Shaping a minibinder for an unannotated Lentimonas protein

The surface that the binder covered was a stretch of beta strands near the start of the target chain, together with later strands and a neighbouring loop. It offered backbone groups for strand pairing, nonpolar patches and several charged side chains. The target was an unannotated protein from an unclassified Lentimonas, possibly a single domain of it, and the binder had 66 residues.

Target sequence: MTGTLQRAGESIALEGVAWMDHEISSSQLGSELEGWDWTAIQLDDGTEVKAYRLRGPSEQSDPWSAVYWIDADAQVTSVYAKDFTWEALDRWRSPDTDVVYPTRVRIRAMHPTTGTECIYELRPLLAKQEFIGNDAENAYWEGACEVFNAAGERIGVAYLELAGYSGGLSGKLN

Starting binder: SVKINIIVRDIKGRSLARVKLGEYTFNGTFRQLSKDEYSILAFPILKDAKGKEVTVKLFFLFRRIN

This is the structural model for those sequences.
């Protein structure tokens, strides 16, 4: 994907990637969830990985949390909550809202088809990727990350969304 | 927010199967991530294959190449 950005009287040529998703209405989530974390990973080999961590009370992972692998032919393989881990490796405190987000994440899953362990470490390109709606109660973090394997090699890029850390965000996306 | 002309030529692997590939102009929230990297967040209203309007989230990660 290519484009041009006009900024401060300068024409900047751009190359990059995009993520697209449907808007999720507030009625799609039950009242028992306290938030959600999700990522869409674009690996350099053309594989895409989506992972969801649905958070219940006391940050317990909901059984419907899942990892999906999507190959170039749109074939999907998945595992669920008990067969993968989502670990916060570091946290960032927003200077604007005081909300603390787990912005460095390691996802570990055993791939059901290949039998191999997959490790995706997401590192944010910038710590300050918070979106603030009308107030801090509607704040969430959504940003670009680089993805690393267990050996510390960069293997792709990702979009990461961290919602429900500010309270009052139940069931809403903007 | 920022007006940006973006030519989207290929959205790989996961269509909203009803979204046409083509040239789009979006109003979005711009963020500079580093010296040469940027993100854009937008919520355009697009038409599906049946002409029904749907609001979608687009998140772009760009790198400067000039």
């Amino acid at each position: 994907m290519t484009g041009t950005l006009q900024r401060a009287g300068e024409s900047i040529a751009l190359e990059g990637v995009a993520w697209m998703d449907h808007e999720i209405s507030s009625s799609q989530l039950g009242s028992e969830l306290e938030g959600w974390d999700w990522t869409a990973i674009q690996l350099d080999d053309g594989t895409e990985v989506k992972a969801y961590r649905l958070r219940g009370p006391s940050e317990q992972s909901d059984p419907w949390s899942a990892v999906y692998w999507i190959d170039a032919d749109a074939q999907v393989t998945s595992v669920y909550a008990k067969d993968f881990t989502w670990e916060a490796l570091d946290r960032w405190r927003s200077p604007d809202t005081d909300v603390v987000y787990p912005t460095r994440v390691r996802i570990r899953a055993m791939h059901p088809t290949t039998g191999t362990e997959c490790i995706y470490e997401l590192r944010p390109l910038l710590a300050k990727q918070e979106f603030i709606g009308n107030d801090a109660e509607n704040a969430y973090w959504e940003g670009a990350c680089e993805v690393f394997n267990a050996a510390g090699e960069r293997i792709g890029v990702a979009y990461l969304e961290l919602a429900g850390y500010s309270g009052g965000l139940s069931g809403k996306l903007n | 927010s920022v007006k940006i002309n973006i030519i989207v030529r290929d959205i790989k692997g996961r269509s909203l199967a009803r979204v046409k590939l083509g040239e789009y102009t979006f109003n979005g929230t711009f963020r500079q991530l580093s010296k040469d990297e940027y993100s854009i967040l937008a919520f355009p209203i697009l038409k599906d294959a049946k002409g029904k309007e749907v609001t979608v989230k687009l998140f772009f990660l760009f790198r400067r190449i000039n």

All structures were computed, and every verdict on binding was a prediction from a modelled interface, not a measurement. In the starting model, the binder's sixth strand and tail ran along target residues A13 to D21, hydrogen bonded backbone to backbone. Each design was made from the current lead and compared with it, beginning with this starting binder.

1. The first design changed K to Y at position 12 and L to I at position 61. Loop residue K12 had no steady contact, while L61, in the sixth strand, paired with target V17 and packed against W19, L125, A144 and V157. The design was predicted to bind far worse and was dropped. No reliable pose emerged. Isoleucine branches closer to the backbone and may have fitted that pocket poorly, though the tyrosine could have contributed.

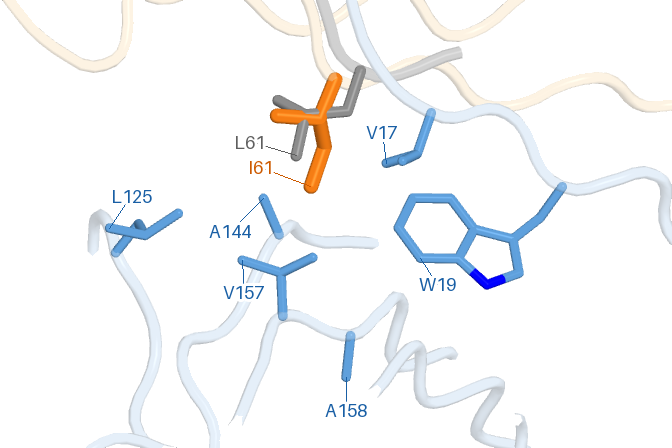
L to I at position 61 near target V17, W19, L125, A144 and V157, with the old side chain gray, the new one orange and target residues blue. Throughout, dashed lines are the polar contacts of just the one model drawn; some don't hold up in repeat predictions, and the text doesn't count them.

2. Next came L to M at position 33 and F to W at position 60. Loop residue L33 had rested on target L125, L126 and Q129, and F60, in the sixth strand, on M1 and A18. The pair was predicted to impair binding and was discarded. With the placement uncertain, either the more flexible methionine or the larger ring might have been responsible.

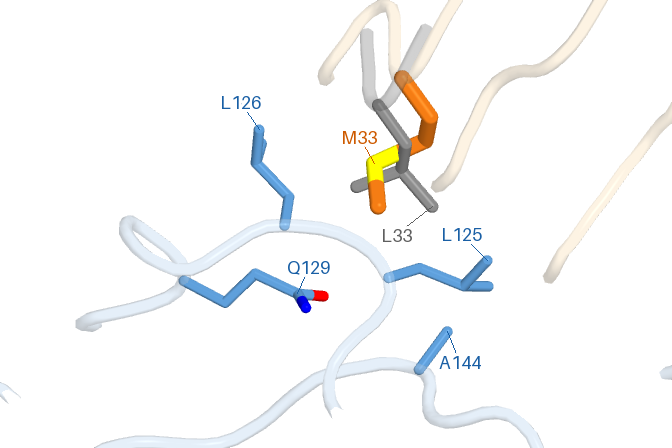
L to M at position 33 near target L125, L126 and Q129.

3. F to I at position 43 altered a loop residue that only grazed target Y140. The predicted effect was neutral, and the current lead stayed. I43 made no steady contact, and binder L41 and K57 lost their links to target E142 and Y159, respectively. The ring seemed dispensable.

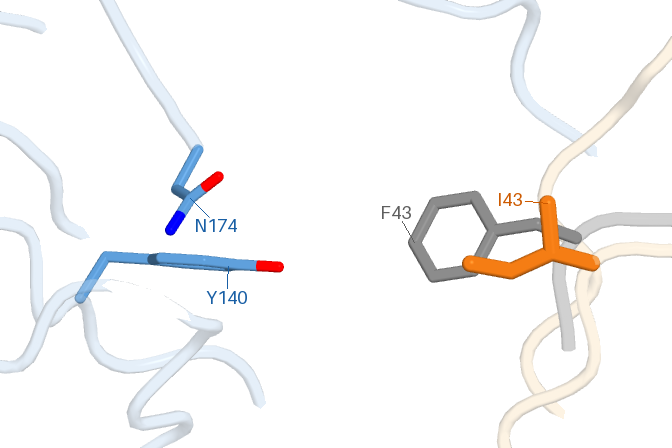
F to I at position 43 near target Y140 and N174.

4. This design combined L to A at position 33 with N to Q at position 66. L33 had covered target L125, L126 and Q129, while the terminal N66 had touched I12 and A13 and hydrogen bonded to the backbone of S11 and A13. It came out far behind in the prediction and was set aside. No trustworthy pose was found. Alanine may have left the leucine patch uncovered, or the longer glutamine may have misplaced its amide.

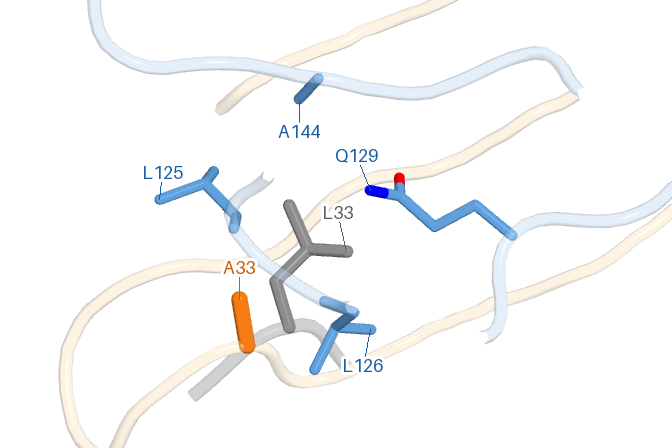
L to A at position 33 near target L125, L126 and Q129.

5. L to W at position 33 was paired with F to K at position 60, replacing the residues over the target's L126 loop and over its M1 and A18. The predicted effect was strongly negative, so neither was kept. The binder could not be placed with confidence. A bulky ring in a leucine's space and a charge on a nonpolar patch were both plausible causes.

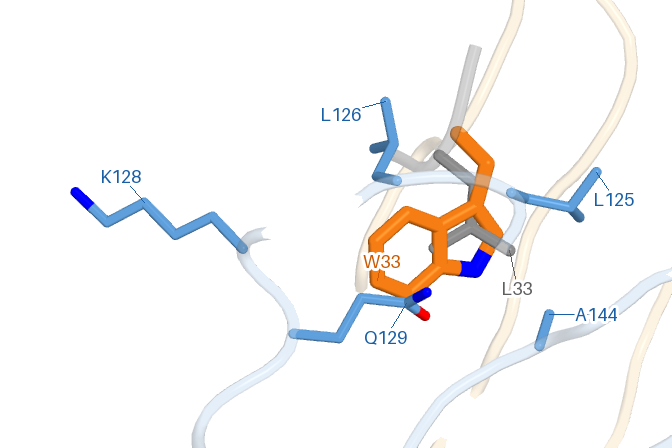
L to W at position 33 near target L125, L126, K128 and Q129.

6. Here the changes were R to M at position 9 and I to F at position 65. R9, in the first strand, had no lasting contact; I65, in the tail, paired with target A13 and packed on A13, L14 and E15. The design ranked far lower in the prediction and was abandoned. Its pose was unresolved, but the original contacts made crowding by the new ring the likelier explanation.

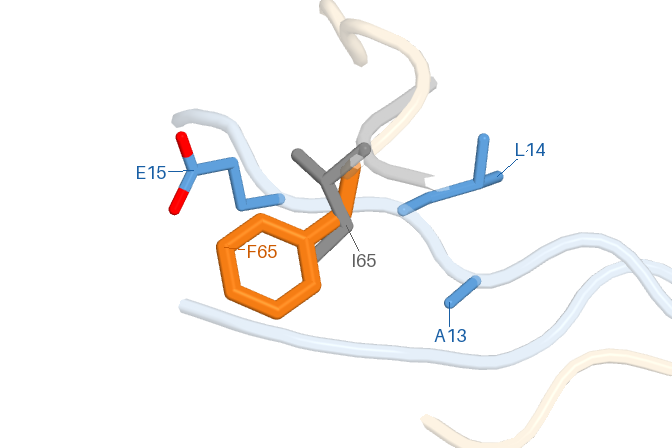
I to F at position 65 near target A13, L14 and E15.

7. F to Y at position 59 and L to M at position 61 both fell in the sixth strand. F59 had paired with target W19 and packed on W19, G143, A144 and Y159, sharing W19 and A144 with binder L61. Predicted binding was worse, and the current lead remained. No dependable pose resulted. The shared pocket may have disfavored a hydroxyl, a differently shaped aliphatic chain, or both.

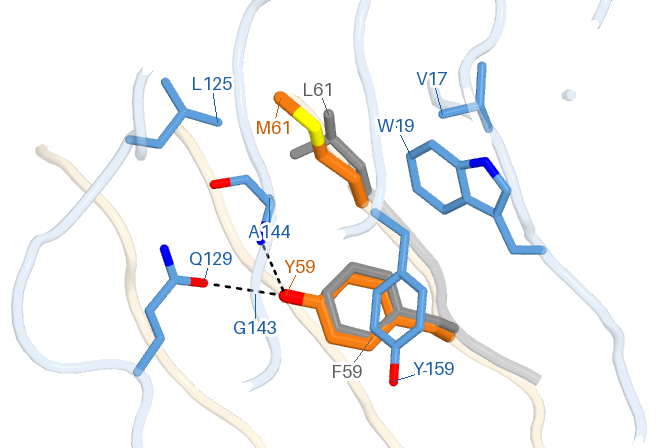
F to Y at position 59 and L to M at position 61 near target W19, L125, A144 and Y159.

8. I to T at position 11 came with F to H at position 30. I11 had no steady contact, and F30, in the third strand, lay against target L5 and R7. The design came out about level in the prediction and was not adopted. T11 also stayed clear, while H30 kept both partners, suggesting that this site tolerated a more polar ring. Binder Q32 gained a hydrogen bond to target R7, and binder Y38 reached target L5 and I12.

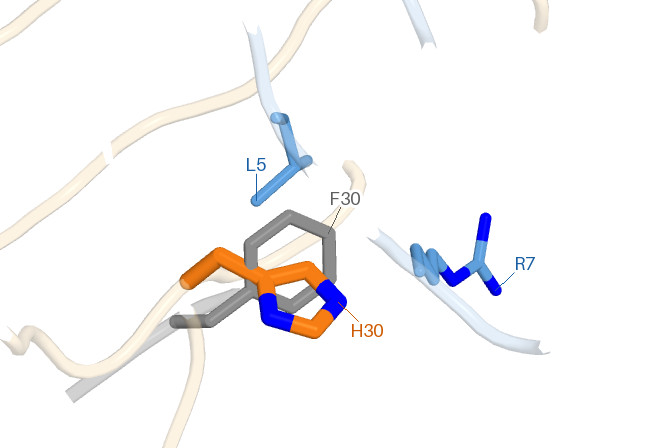
F to H at position 30 near target L5 and R7.

9. This design changed Q to D at position 32 and R to Y at position 64. Q32, in the third strand, had brushed target L126; R64, in the sixth, had formed a salt bridge with E10 and packed on I12. The pair was predicted to impair binding greatly and was dropped. No firm pose was available. Tyrosine could not supply the positive charge, and aspartate may have been unwelcome beside a leucine.

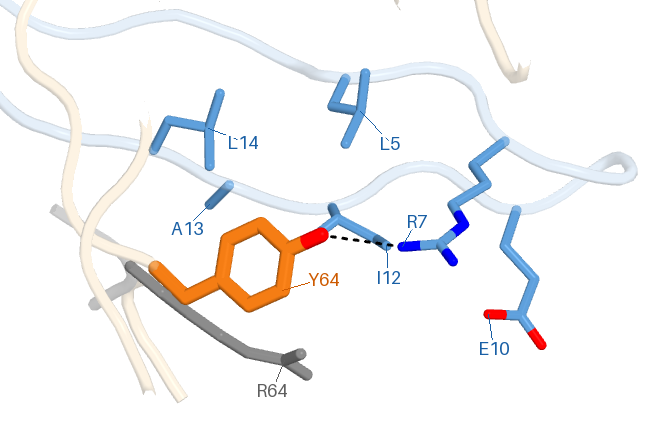
R to Y at position 64 near target E10, I12, A13 and L14.

10. F to Y at position 62 added a hydroxyl to a sixth-strand ring that sat against target M1, L14, E15 and G16. The design was predicted to bind worse and went no further. Although its pose was uncertain, the site may have lacked room or a hydrogen-bonding partner for the hydroxyl.

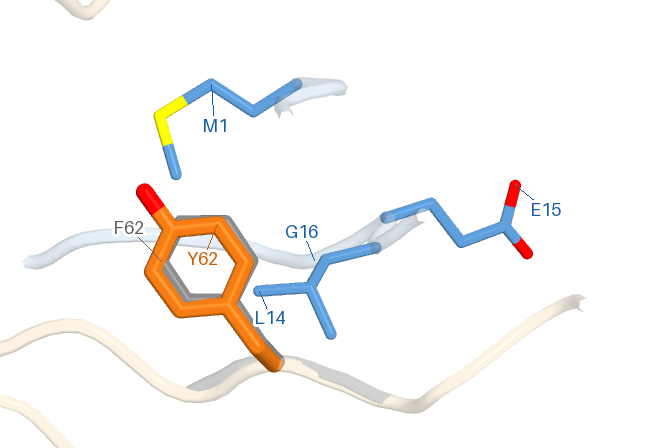
F to Y at position 62 near target M1, L14, E15 and G16.

11. R to Y at position 64 was then tried alone, replacing the partner of target E10 and I12. It came out behind in the prediction and was not retained. Again there was no reliable pose, but loss of the salt bridge was a reasonable explanation. The larger drop in design 9 suggested that D32 had done additional harm.

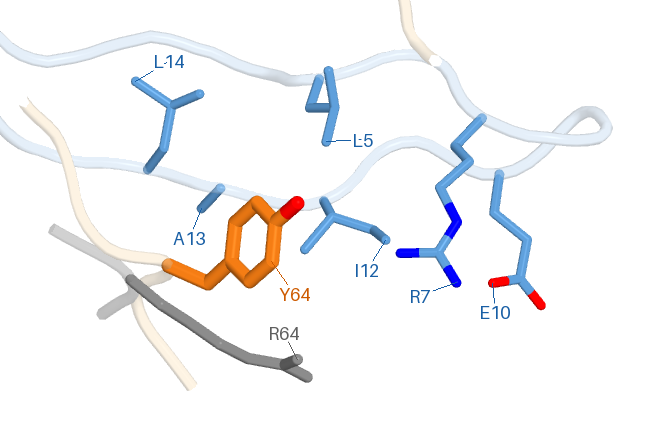
R to Y at position 64 near target R7, E10, I12 and L14.

12. R to F at position 9 replaced a first-strand residue without steady target contact. Predicted binding was essentially unchanged, as was the current lead. F9 only skimmed target M20 and E48. This tolerance of a nonpolar residue pointed further toward position 65 as the problem in design 6.

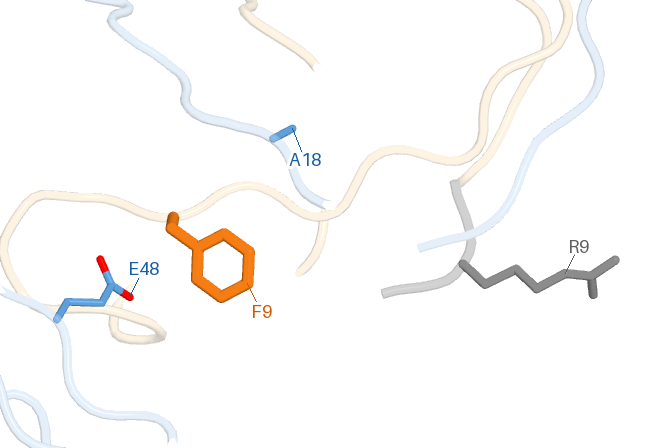
R to F at position 9 near target A18 and E48, with the old binder laid onto the new pose.

13. L to W at position 33 was combined with F to Y at position 62. L33 had packed on target L125, L126 and Q129, and F62 on M1, L14, E15 and G16. The design ranked far lower in the prediction and was discarded. Its placement was doubtful, but it fell further than Y62 alone, suggesting that tryptophan carried its own cost.

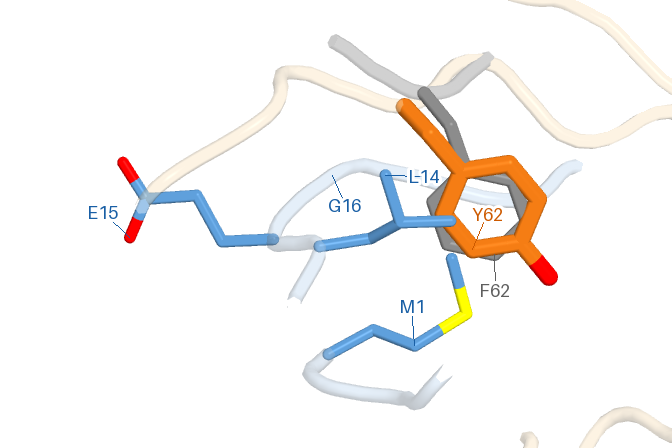
F to Y at position 62 near target M1, L14, E15 and G16.

14. E to N at position 37 and V to F at position 54 altered strand residues that lightly touched target L125 and H22, respectively. The predicted effect was negligible, and neither was carried forward. N37 had no steady contact and F54 still only grazed H22, as might be expected at the rim. Binder Q32 gained a hydrogen bond to target R7 and binder R63 a salt bridge to target E15, while binder F30 left R7.

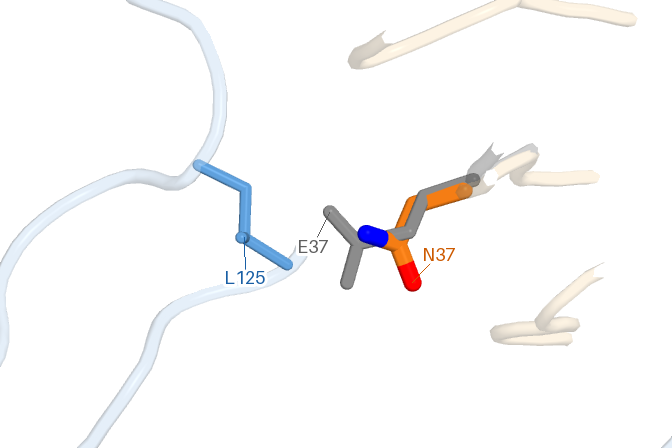
E to N at position 37 near target L125.

15. N to H at position 5 accompanied F to L at position 62. N5, in the first strand, had brushed target G3 and T4, while F62 had covered M1, L14, E15 and G16. The design came out ahead in the prediction and became the current lead, with both changes. H5 made no steady contact, L62 packed only on target L14, and binder N66 lost its packing on target I12. These sparser contacts did not explain the gain. A smaller side chain may have eased crowding at 62, consistent with tyrosine's result, but neither change was tested alone.

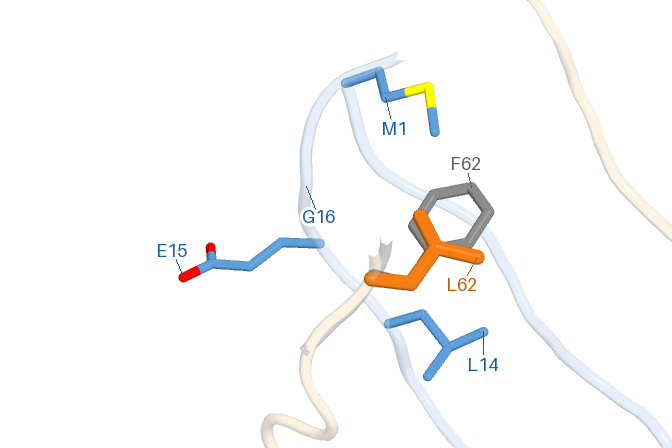
F to L at position 62 near target M1, L14, E15 and G16.

16. S to A at position 1 came with Y to F at position 38. S1 had no steady contact, and Y38, in the fourth strand, had packed on target L14. The pair was predicted to improve binding, and both entered the current lead. A1 stayed clear and F38 only grazed target I12. Binder K3 and I4 gained hydrogen bonds to target T2, the latter backbone to backbone, and I4 packed on M1. Binder V2 left target L5, and binder N66 lost its bond to target A13. Better pairing of the first strand may have helped, though neither change could be credited separately.

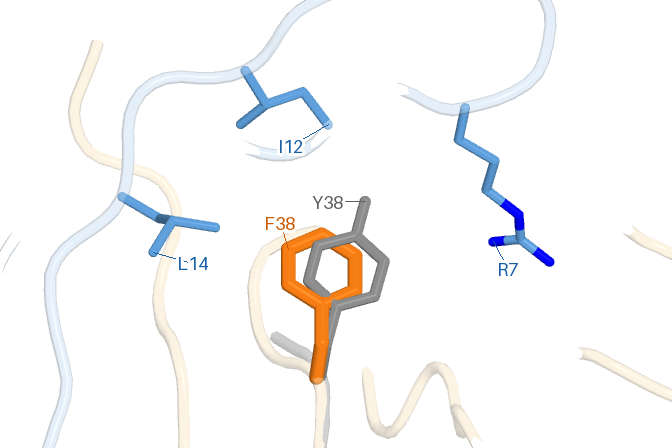
Y to F at position 38 near target R7, I12 and L14.

17. D to P at position 10 was joined by E to M at position 37. D10, in the first strand, now formed a salt bridge with target R7, and E37 just reached L125. The design ranked about the same in the prediction and was not kept. P10 lost the bridge, while M37 packed on L125. Binder I7 and F38 also reached target Q6 and L5, respectively, so gains may have offset the loss.

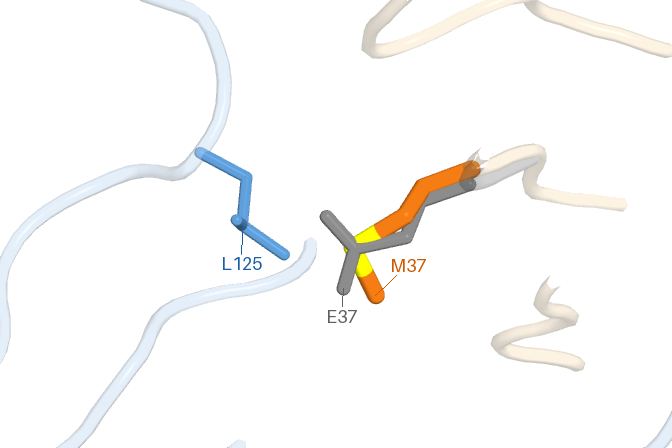
E to M at position 37 near target L125.

18. A to S at position 1 was tried with F to L at position 30. A1 had no regular partner, and F30 rested on target L5 and R7. Predicted binding hardly moved, and the current lead stood. S1 remained free, L30 only brushed L5 and R7, and binder S15 gained a hydrogen bond to R7. Position 30 apparently did not require a ring.

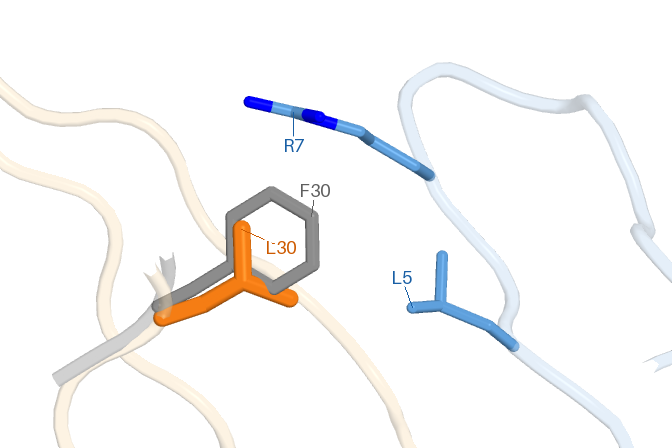
F to L at position 30 near target L5 and R7.

19. R to L at position 31 replaced a third-strand residue that packed on target Q129 and hydrogen bonded to the backbone of E130. The design was predicted to bind better and became the current lead. L31 gave up that bond but packed on both L126 and Q129, and binder S15 gained a hydrogen bond to target R7. Covering L126 with a compact nonpolar side chain was probably worth more than the arginine's polar contact.

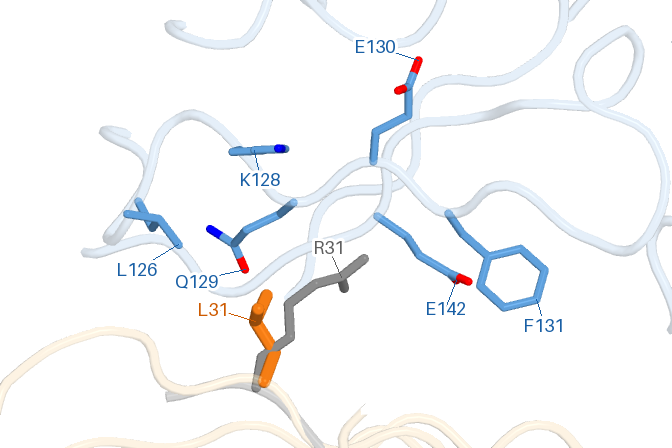
R to L at position 31 near target L126, Q129 and E130.

Design 19 was the best overall and was predicted to bind far better than the start, with a confidently modelled interface. It carried A1, H5, L31, F38 and L62.

Final binder: AVKIHIIVRDIKGRSLARVKLGEYTFNGTFLQLSKDEFSILAFPILKDAKGKEVTVKLFFLLRRIN

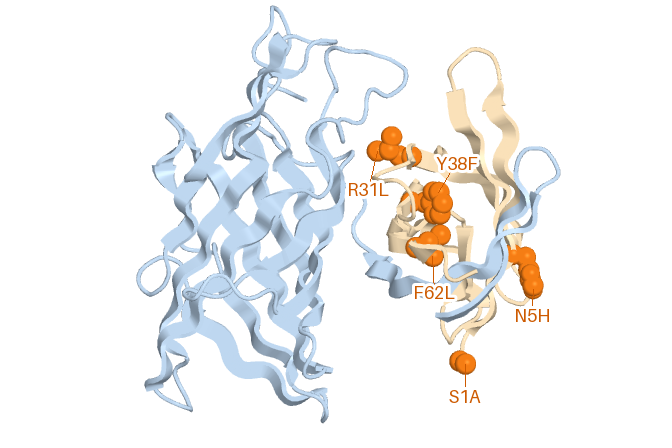
The final complex, with the target pale blue, the binder pale orange and side chains that differ from the start as orange spheres.

The predictions favored a binder that paired with the target along two strands. In the final model, binder V2, I4, I6 and V8 bonded to the backbone of target T2, T4 and Q6, while binder K57, F59, L61, R63 and I65 paired with target D21, W19, V17, E15 and A13, respectively.

The favored side chains were largely nonpolar: F59 and L61 in the pocket around target W19 and A144, F60 over M1 and A18, F38, L62 and I65 against L14, and leucines at 31 and 33 against L126 and Q129. Positive charges met the target's glutamates, with binder K57 at E142 and E161 and binder R64 at E10. Binder positions 9, 30, 37, 43 and 54 appeared permissive.

The predictions argued most directly against tyrosine at binder positions 62 and 64, and more tentatively against tryptophan at 33 and aspartate at 32. They also favored leaving 33, 59, 60, 61 and 65 as they were, although every change at those positions had been tested alongside another.